# Antibody Fv variants against a putative pre-16S rRNA nuclease from Burkholderiaceae

Target sequence: MSVAPEREATLLAFDYGEKRIGVAVGNSLTKSARPLVVVQNRNRDYRFAELGKLIGEWKPDALVVGLPMHPDGTPHAMTQQAKRFGNQLNGRFNLPVTWVDERYSSVEAEAGVRSGVARAELLDAEAACIILQQYFEESGLPR

Starting Fv, numbered sequentially along each chain: VH: EVQLQQSGPELEKPGASVKISCKASGYRFLSFNINWVKQSNGKSLEWIGNIFPLLGTASYNQKFKGRATLTVDKSSSTAYMQLKSLTSEDSAVYYCARFGDDSDSFAYWGQGTTLTVSS VL: DIQMTQSPASLSASVGETVTITCRASKNIEKELAWYQQKQGKSPQLLVYNAKNLEEGVPSRFSGSGSGTQFSLKINSLQPEDFGSYYCQHDYAKPYTFGGGTKLEIK

Predicted starting complex, target first:
């Protein structure tokens, strides 16, 4: 029998973009993640009103934000925006935020087959799911 | 119209506790943090912390952690700040404040509550 | 914690002059900076958010500028009602911190 697991937690993860924010939900005990929704990033009031509805519905214990970086580790144009977005989530909702470095995800491993249908809205939510899966993989690593 | 109405002046002795209220109206109380700010000597401004009413979660400036407690009463749309183990350095004006709709800046402020801690 | 260094601490100027107040952050805070005006005996009032955006109802003689670590509030054609104290504050990350204030006195 294993030691009693740590507290089960619900997480929301975000793929922040200038036009859209992809959202995924997951469970820290089962390390499961699934895409949830795409929120339009019209303006600060609109996006946080919509995110507030998700927070109220899911009552997550923690939040995860993807941190885009160039492969060589230099900041991407979106890096500062993703950092600011995570800080705004923490500031408005008082939930802990972890940023996940997107350089290490297995992005689009099956991308060559999935593109038979226009799914731009779903792609952002799928990206958030990958971010959350990466979070679970990194938090499970011994070093 | 967004309004934050604070409780009146307080006079306390060192070592006592005080609880200041901030009644909100004109907006969805559960949707916005209530922030608390201390102003010492009519000049220095310090953020004490905030509370998110929907979840009841509070964050504190480390300087006030352990002495300040932030709570809400959802049914009355009222936020509270309790400050314990008072000293003369706690004599100040205390404000509650809320972010603007389009900003994370304090667009709305209560009228302030003066606390005097006399030895 | 991000420190906000505001200068000058006090400033005297005549009606009609243009004045500038500066604020420096100890770390890059992007454009997450606000300016407040406080008249004696009153609560602070938001003038500028996101470094450059005027709050509704604020006269156009006020303008904010800057990003990163250096910020300014400019008041063109100073009016008698502009007398008071001014504070910068960052909202980049908790804890939020304020500058030390600038007391603007009309000569």
């Amino acid at each position: 029998m294993s030691v009693a697991p740590e507290r089960e937690a619900t997480l929301l993860a975000f793929d922040y973009g200038e036009k859209r924010i992809g959202v995924a939900v997951g469970n820290s005990l089962t390390k499961s993640a699934r895409p949830l929704v795409v929120v339009q990033n019209r303006n600060r009031d609109y996006r946080f009103a919509e995110l507030g509805k998700l927070i109220g519905e899911w009552k997550p214990d923690a939040l995860v934000v993807g941190l885009p970086m160039h492969p060589d580790g230099t900041p991407h144009a979106m890096t500062q925006q993703a950092k600011r977005f995570g800080n705004q989530l923490n500031g408005r909702f008082n939930l802990p935020v972890t940023w996940v470095d997107e350089r290490y995800s297995s992005v689009e491993a099956e991308a060559g087959v999935r593109s038979g249908v226009a799914r731009a809205e779903l792609l952002d939510a799928e990206a958030a799911c990958i971010i959350l899966q990466q979070y679970f993989e990194e938090s499970g690593l011994p070093r | 119209e967004v309004q934050l109405q604070q409780s009146g002046p307080e006079l306390e002795k060192p070592g006592a506790s005080v609880k200041i209220s901030c009644k909100a109206s004109g907006y969805r109380f559960l949707s916005f943090n209530i922030n608390w700010v201390k102003q010492s000597n009519g000049k220095s401004l310090e953020w004490i912390g905030n509370i998110f009413p929907l979840l009841g979660t509070a964050s504190y400036n480390q300087k006030f952690k352990g002495r300040a407690t932030l709570t809400v009463d959802k049914s009355s749309s009222t936020a509270y700040m309790q400050l314990k183990s008072l000293t003369s350095e706690d004599s100040a004006v205390y404000y509650c404040a809320r972010f603007g709709d389009d900003s994370d800046s304090f667009a709305y402020w209560g009228q302030g509550t003066t606390l005097t801690v006399s030895s | 914690d991000i420190q906000m260094t505001q200068s000058p601490a006090s400033l005297s100027a005549s009606v009609g002059e243009t004045v500038t107040i500066t604020c420096r952050a100890s770390k890059n805070i992007e454009k997450e900076l606000a300016w407040y005006q406080q008249k004696q005996g009153k609560s602070p009032q938001l003038l500028v958010y996101n470094a450059k955006n005027l709050e509704e109802g604020v006269p156009s003689r006020f303008s904010g500028s800057g990003s990163g670590t250096q910020f300014s509030l400019k008041i063109n054609s100073l009016q008698p009602e502009d007398f008071g104290s001014y504070y910068c504050q960052h909202d980049y990350a908790k804890p939020y911190t304020f500058g030390g204030g600038t007391k603007l006195e009309i000569k």

All structures, and all verdicts on whether a change helped binding, came from computation rather than measurement.

## 1. Heavy-chain F52→D and F99→N

In the starting design, the first reference, heavy-chain F52 (CDR-H2) lay against target F93 and N94, and heavy-chain F99 (CDR-H3) against target R92. Replacing them with aspartate and asparagine was predicted to be severely damaging, and the reference was kept. The variant had no reliable binding pose. Trading two rings for small polar groups probably removed important nonpolar packing.

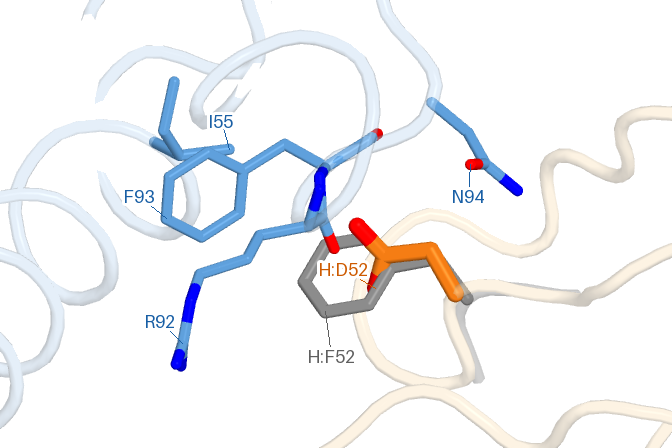
Heavy-chain F52→D, overlaid on the reference pose near target I55, R92, F93 and N94, with the old side chain gray, the new one orange and target residues blue. In every panel, a dashed line is a polar contact in that particular model; a bond that most other predictions lack is treated as absent in the text.

## 2. Heavy-chain F99→I and light-chain E30→L

Heavy-chain F99 rested on target R92, and light-chain E30 (CDR-L1) on target Q80. The calculation favored this pair of substitutions, and the variant became the reference.

The isoleucine still met R92, the leucine reached target R84 as well as Q80, and heavy-chain D104 gained a hydrogen bond to target Q88. Aliphatic side chains may suit the hydrocarbon stems of these arginines, though neither substitution was tested alone.

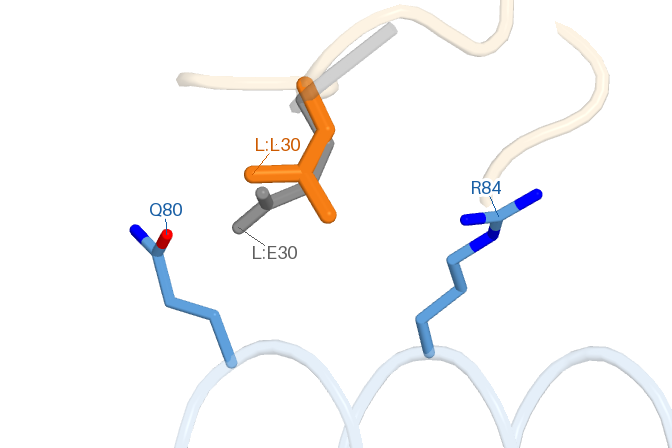
Light-chain E30→L beside target Q80 and R84.

## 3. Heavy-chain L54→Y and L55→F

In CDR-H2, heavy-chain L54 touched target G56, while its neighbor L55 touched target K59 and L95. The predicted effect of making both aromatic was negative, so the leucines stayed.

The tyrosine added a hydrogen bond to the G56 backbone, but the phenylalanine exchanged L95 for target I55, and light-chain L30 lost target R84. The larger rings may have shifted the fit.

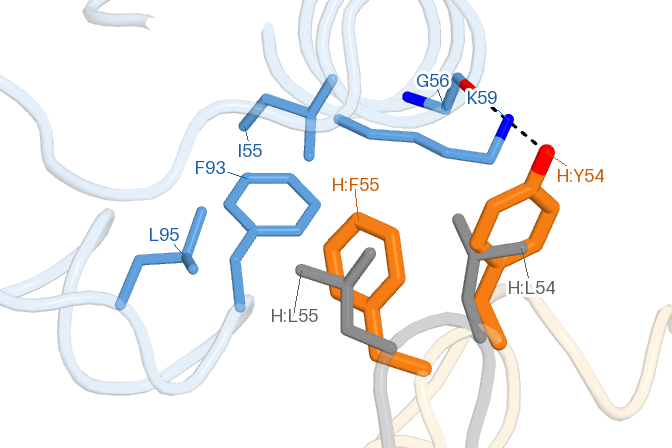
Heavy-chain L54→Y and L55→F near target I55, G56, K59 and L95.

## 4. Heavy-chain F52→Y

This substitution added a hydroxyl to heavy-chain F52, whose ring sat against target F93. It was predicted to stabilize the complex and was carried forward.

The ring kept its partner, and light-chain K94 gained a hydrogen bond to target N90. The hydroxyl formed no evident bond to the target, so the local contacts did not explain the gain.

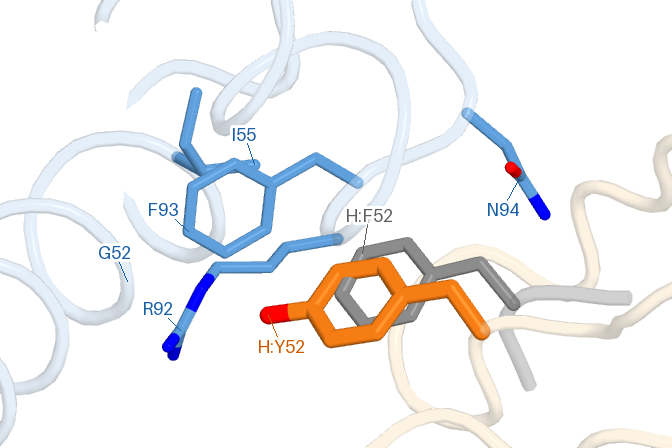
Heavy-chain F52→Y near target I55, R92, F93 and N94.

## 5. Heavy-chain S103→G

Heavy-chain S103, in CDR-H3, only grazed target R44 and R92. Glycine was predicted to be tolerated, with no clear gain, and the reference did not change. Its backbone hydrogen-bonded to R92, and the serine side chain appeared dispensable.

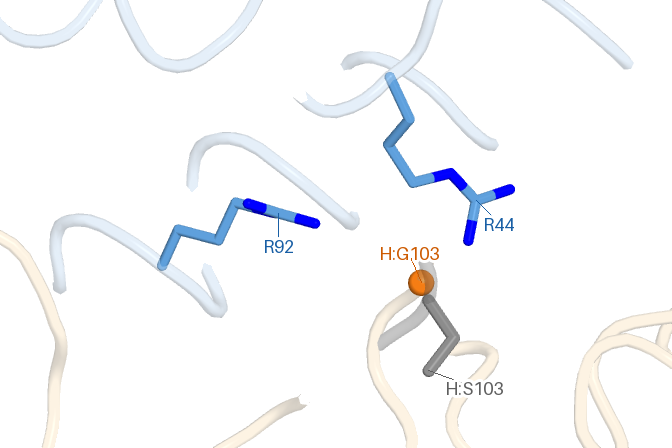
Heavy-chain S103→G beside target R44 and R92.

## 6. Heavy-chain Y52→W and D104→N

Heavy-chain Y52 contacted target F93. Heavy-chain D104 formed salt bridges with target R44, R84 and R92 and a hydrogen bond with Q88. The variant was disfavored by the calculation and set aside.

Tryptophan additionally reached target G52 and I55, but heavy-chain L55 lost target I55 and L95. The asparagine merely rested on target G91. Removing a negative charge from among the arginines was a plausible cost, as was crowding by the larger ring.

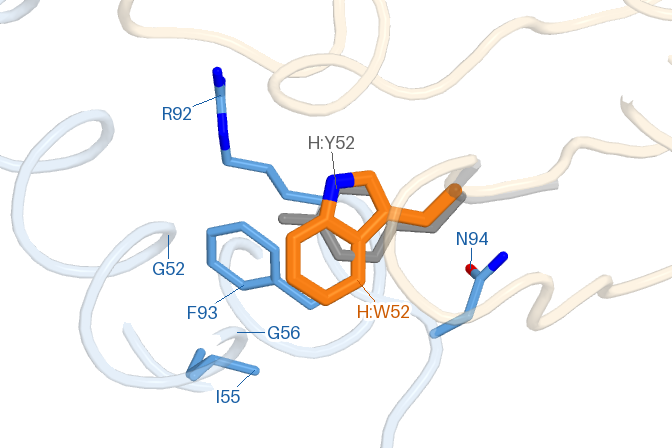
Heavy-chain Y52→W near target G52, I55, F93 and N94.

## 7. Heavy-chain I99→F and light-chain Y92→D

Heavy-chain I99 lay along target R92, and light-chain Y92 (CDR-L3) used its backbone to hydrogen-bond to target R84 and N87. Together the substitutions had a negative predicted effect and were not kept.

Both positions retained those contacts, but heavy-chain D104 lost its links to target R44 and Q88. The Q88 bond had first appeared alongside I99, hinting that a ring at this position altered how CDR-H3 sat.

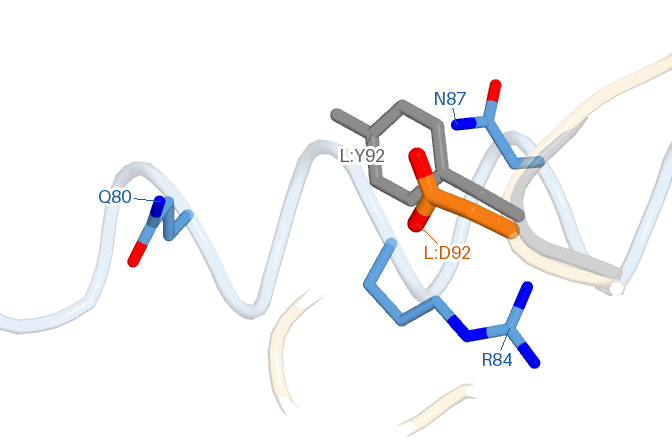
Light-chain Y92→D near target Q80, R84 and N87.

## 8. Heavy-chain L55→H and light-chain D91→E

Heavy-chain L55 nestled against target I55 and L95. Light-chain D91 held target R84 through a salt bridge and a backbone hydrogen bond. This variant was predicted to destabilize the complex greatly, leaving the reference in place.

Histidine kept only I55, glutamate made no lasting target contact, and heavy-chain N50 and T57 lost contacts around target F93 and N94. A polar ring probably suited the hydrophobic patch poorly, and the longer acid may have been misplaced for R84.

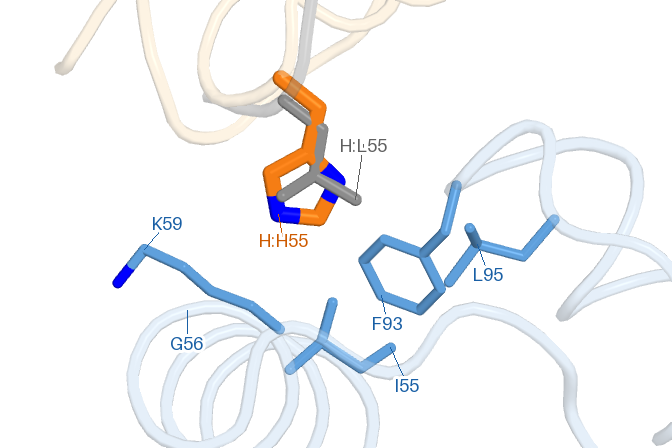
Heavy-chain L55→H near target I55, K59, F93 and L95.

## 9. Heavy-chain N50→T and I51→L

Heavy-chain N50 hydrogen-bonded to the target G91 backbone and to target N94, which heavy-chain I51 scarcely reached. The calculation strongly disfavored the substitutions, and both were dropped.

No dependable pose emerged. Threonine probably could not reproduce the amide's hydrogen bonds, although the leucine might also have disturbed CDR-H2.

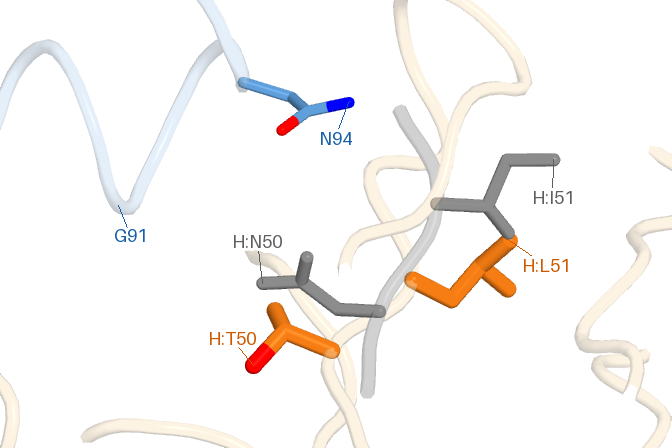
Heavy-chain N50→T and I51→L near target G91 and N94.

## 10. Light-chain L30→D and D91→L

Light-chain L30 covered target Q80 and R84, and light-chain D91 paired with the same arginine. Swapping their residue types was predicted to be damaging, and the reference stood.

The new aspartate hardly reached either target residue, while the new leucine had no stable target contact. Moving the acid to position 30 apparently could not replace the salt bridge from position 91.

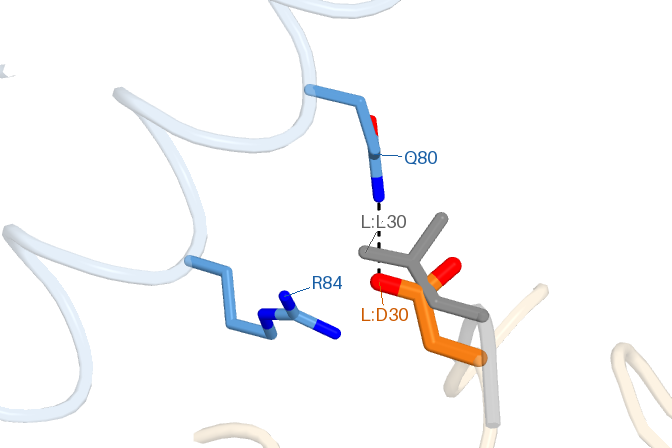
Light-chain L30→D beside target Q80 and R84.

## 11. Light-chain L30→H and Y92→S

Light-chain L30 leaned on target Q80 and R84, and the light-chain Y92 backbone bonded to R84 and N87. The predicted effect of these substitutions was about neutral, so the reference was retained.

Histidine packed against Q80 and hydrogen-bonded to it, whereas serine made only marginal contact. Heavy-chain D102 gained a backbone bond to target R44, and light-chain A93 and K94 lost contacts. Gains and losses may have cancelled.

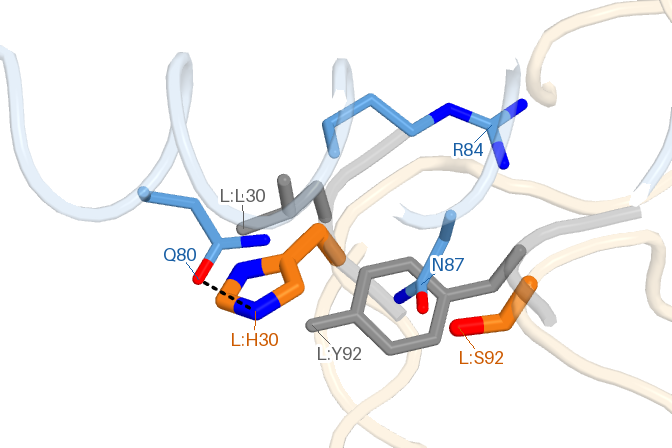
Light-chain L30→H and Y92→S near target Q80, R84 and N87.

## 12. Light-chain A93→N and Y96→S

In CDR-L3, light-chain A93 sat against target N87, and light-chain Y96 brushed target G91. The predicted effect was strongly negative, and neither substitution was adopted.

The variant could not be placed reliably on the target. Asparagine may have been too large for the alanine's space, or the tyrosine may have supported the surrounding loops.

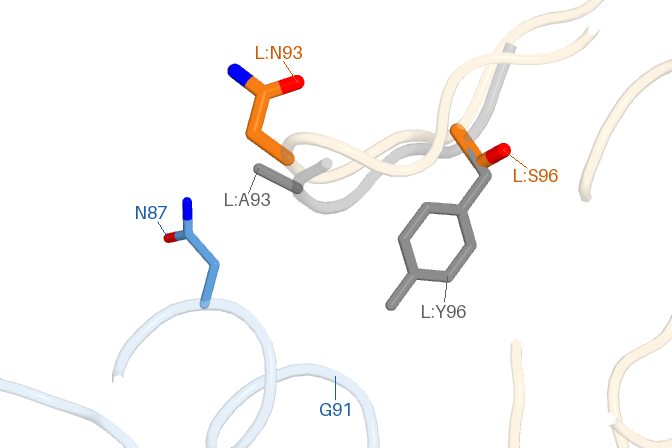
Light-chain A93→N and Y96→S, overlaid on the reference pose near target N87 and G91.

## 13. Heavy-chain S31→R and light-chain E32→D

Heavy-chain S31 (CDR-H1) had no persistent target contact, while light-chain E32 packed against target R84 and formed a salt bridge with it. The pair was predicted to be advantageous and gave the new reference.

The arginine formed a salt bridge with target D45 and lay against target A49. The shorter acid preserved both interactions with R84, though heavy-chain D104 lost its bond to target Q88. The added charge pair was a plausible source of the gain, but the substitutions were not separated.

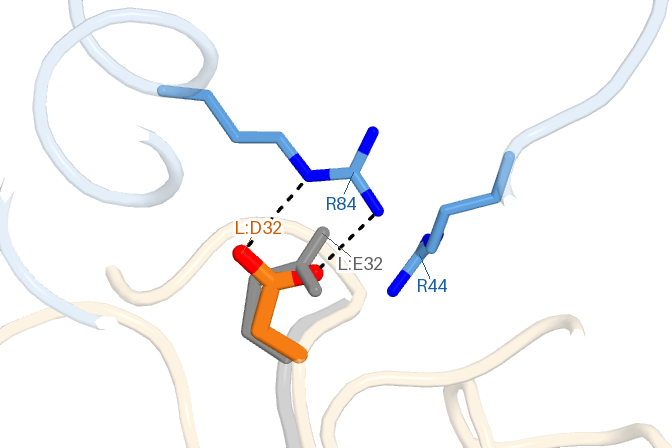
Light-chain E32→D near target R44 and R84.

## 14. Heavy-chain N33→Y

Heavy-chain N33, in CDR-H1, hydrogen-bonded to the backbone of target G91 and R92. Tyrosine was predicted to be highly damaging and was rejected.

This single change left no credible pose. The bulky ring probably could neither fit so close to the target helix nor replace the amide's bonds.

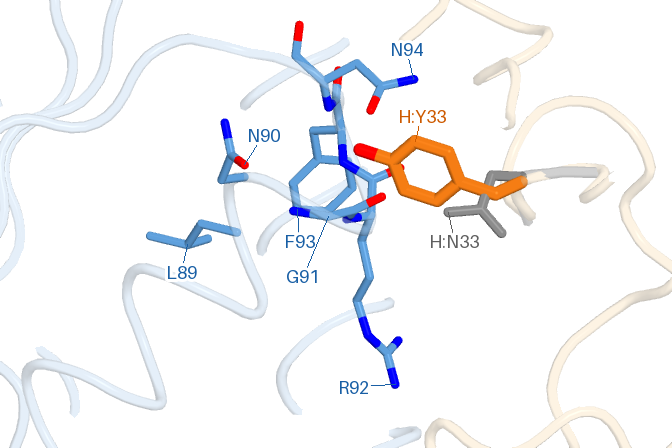
Heavy-chain N33→Y, overlaid on the reference pose near target N90, G91, R92, F93 and N94.

## 15. Heavy-chain Y52→R and S59→G

Heavy-chain Y52 rested on target F93, and heavy-chain S59 was at the edge of contact with target N94. The calculation heavily disfavored this variant, so the reference remained.

Arginine still touched F93, and glycine stayed peripheral. However, heavy-chain N50 lost its backbone bond to N94, and heavy-chain L54 and L55 lost target G56 and I55, respectively. A charge on this nonpolar patch, added flexibility, or both may have unseated CDR-H2.

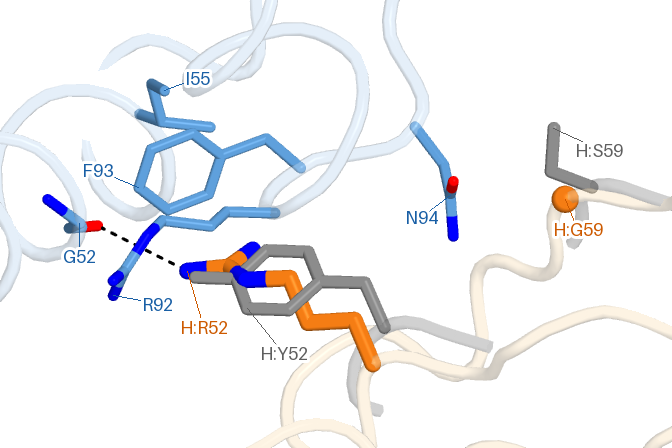
Heavy-chain Y52→R and S59→G near target I55, F93 and N94.

## 16. Heavy-chain L55→I

Heavy-chain L55 contacted target I55 and L95. Its isomer was predicted to be tolerated without improving the complex, and leucine was kept. Isoleucine retained both partners, and heavy-chain S59 gained contact with target N94. The patch seemed to accept either branched aliphatic shape.

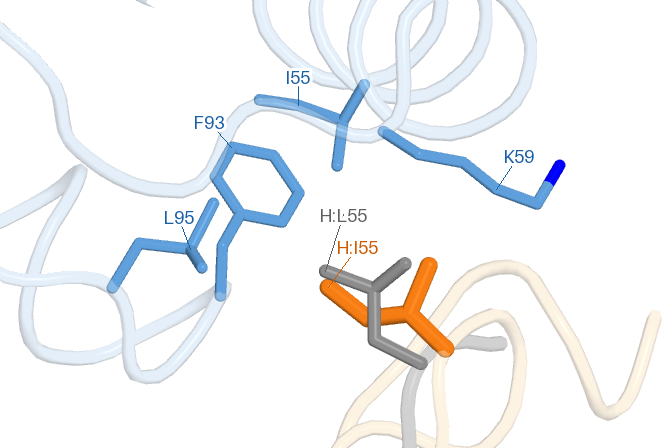
Heavy-chain L55→I near target I55, K59, F93 and L95.

## Final design and target preferences

Variant 13 was the best overall, with predicted binding far better than the start and a confidently modelled interface. It carried heavy-chain S31→R, F52→Y and F99→I, and light-chain E30→L and E32→D.

Final sequence: VH: EVQLQQSGPELEKPGASVKISCKASGYRFLRFNINWVKQSNGKSLEWIGNIYPLLGTASYNQKFKGRATLTVDKSSSTAYMQLKSLTSEDSAVYYCARIGDDSDSFAYWGQGTTLTVSS VL: DIQMTQSPASLSASVGETVTITCRASKNILKDLAWYQQKQGKSPQLLVYNAKNLEEGVPSRFSGSGSGTQFSLKINSLQPEDFGSYYCQHDYAKPYTFGGGTKLEIK

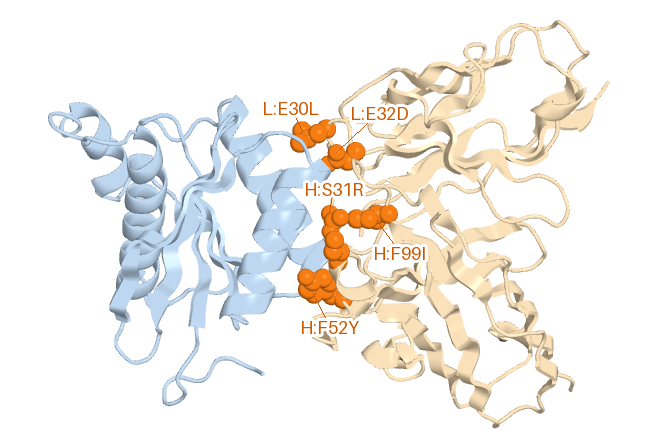
The whole final complex, with the target pale blue, the Fv pale orange and side chains that differ from the start as orange spheres.

The predictions favored keeping hydrogen bonds to the target's N90–N94 stretch, supplied by heavy-chain N33, N50 and T57 and light-chain K94. The nonpolar patch at target I55, F93 and L95 was best served by tyrosine at heavy-chain 52 and leucine or isoleucine at 55.

Around target R44, R84 and R92, the favored designs combined acids at heavy-chain 104 and light-chain 32 and 91 with aliphatic packing from heavy-chain I99 and light-chain L30. Target D45 was matched by arginine at heavy-chain 31.

The clearest predicted liability was a bulky ring at heavy-chain 33. Paired substitutions also argued, less directly, against charge or tryptophan at heavy-chain 52, rings at 55, and replacing heavy-chain N50 or D104 or light-chain D91, A93 or Y96.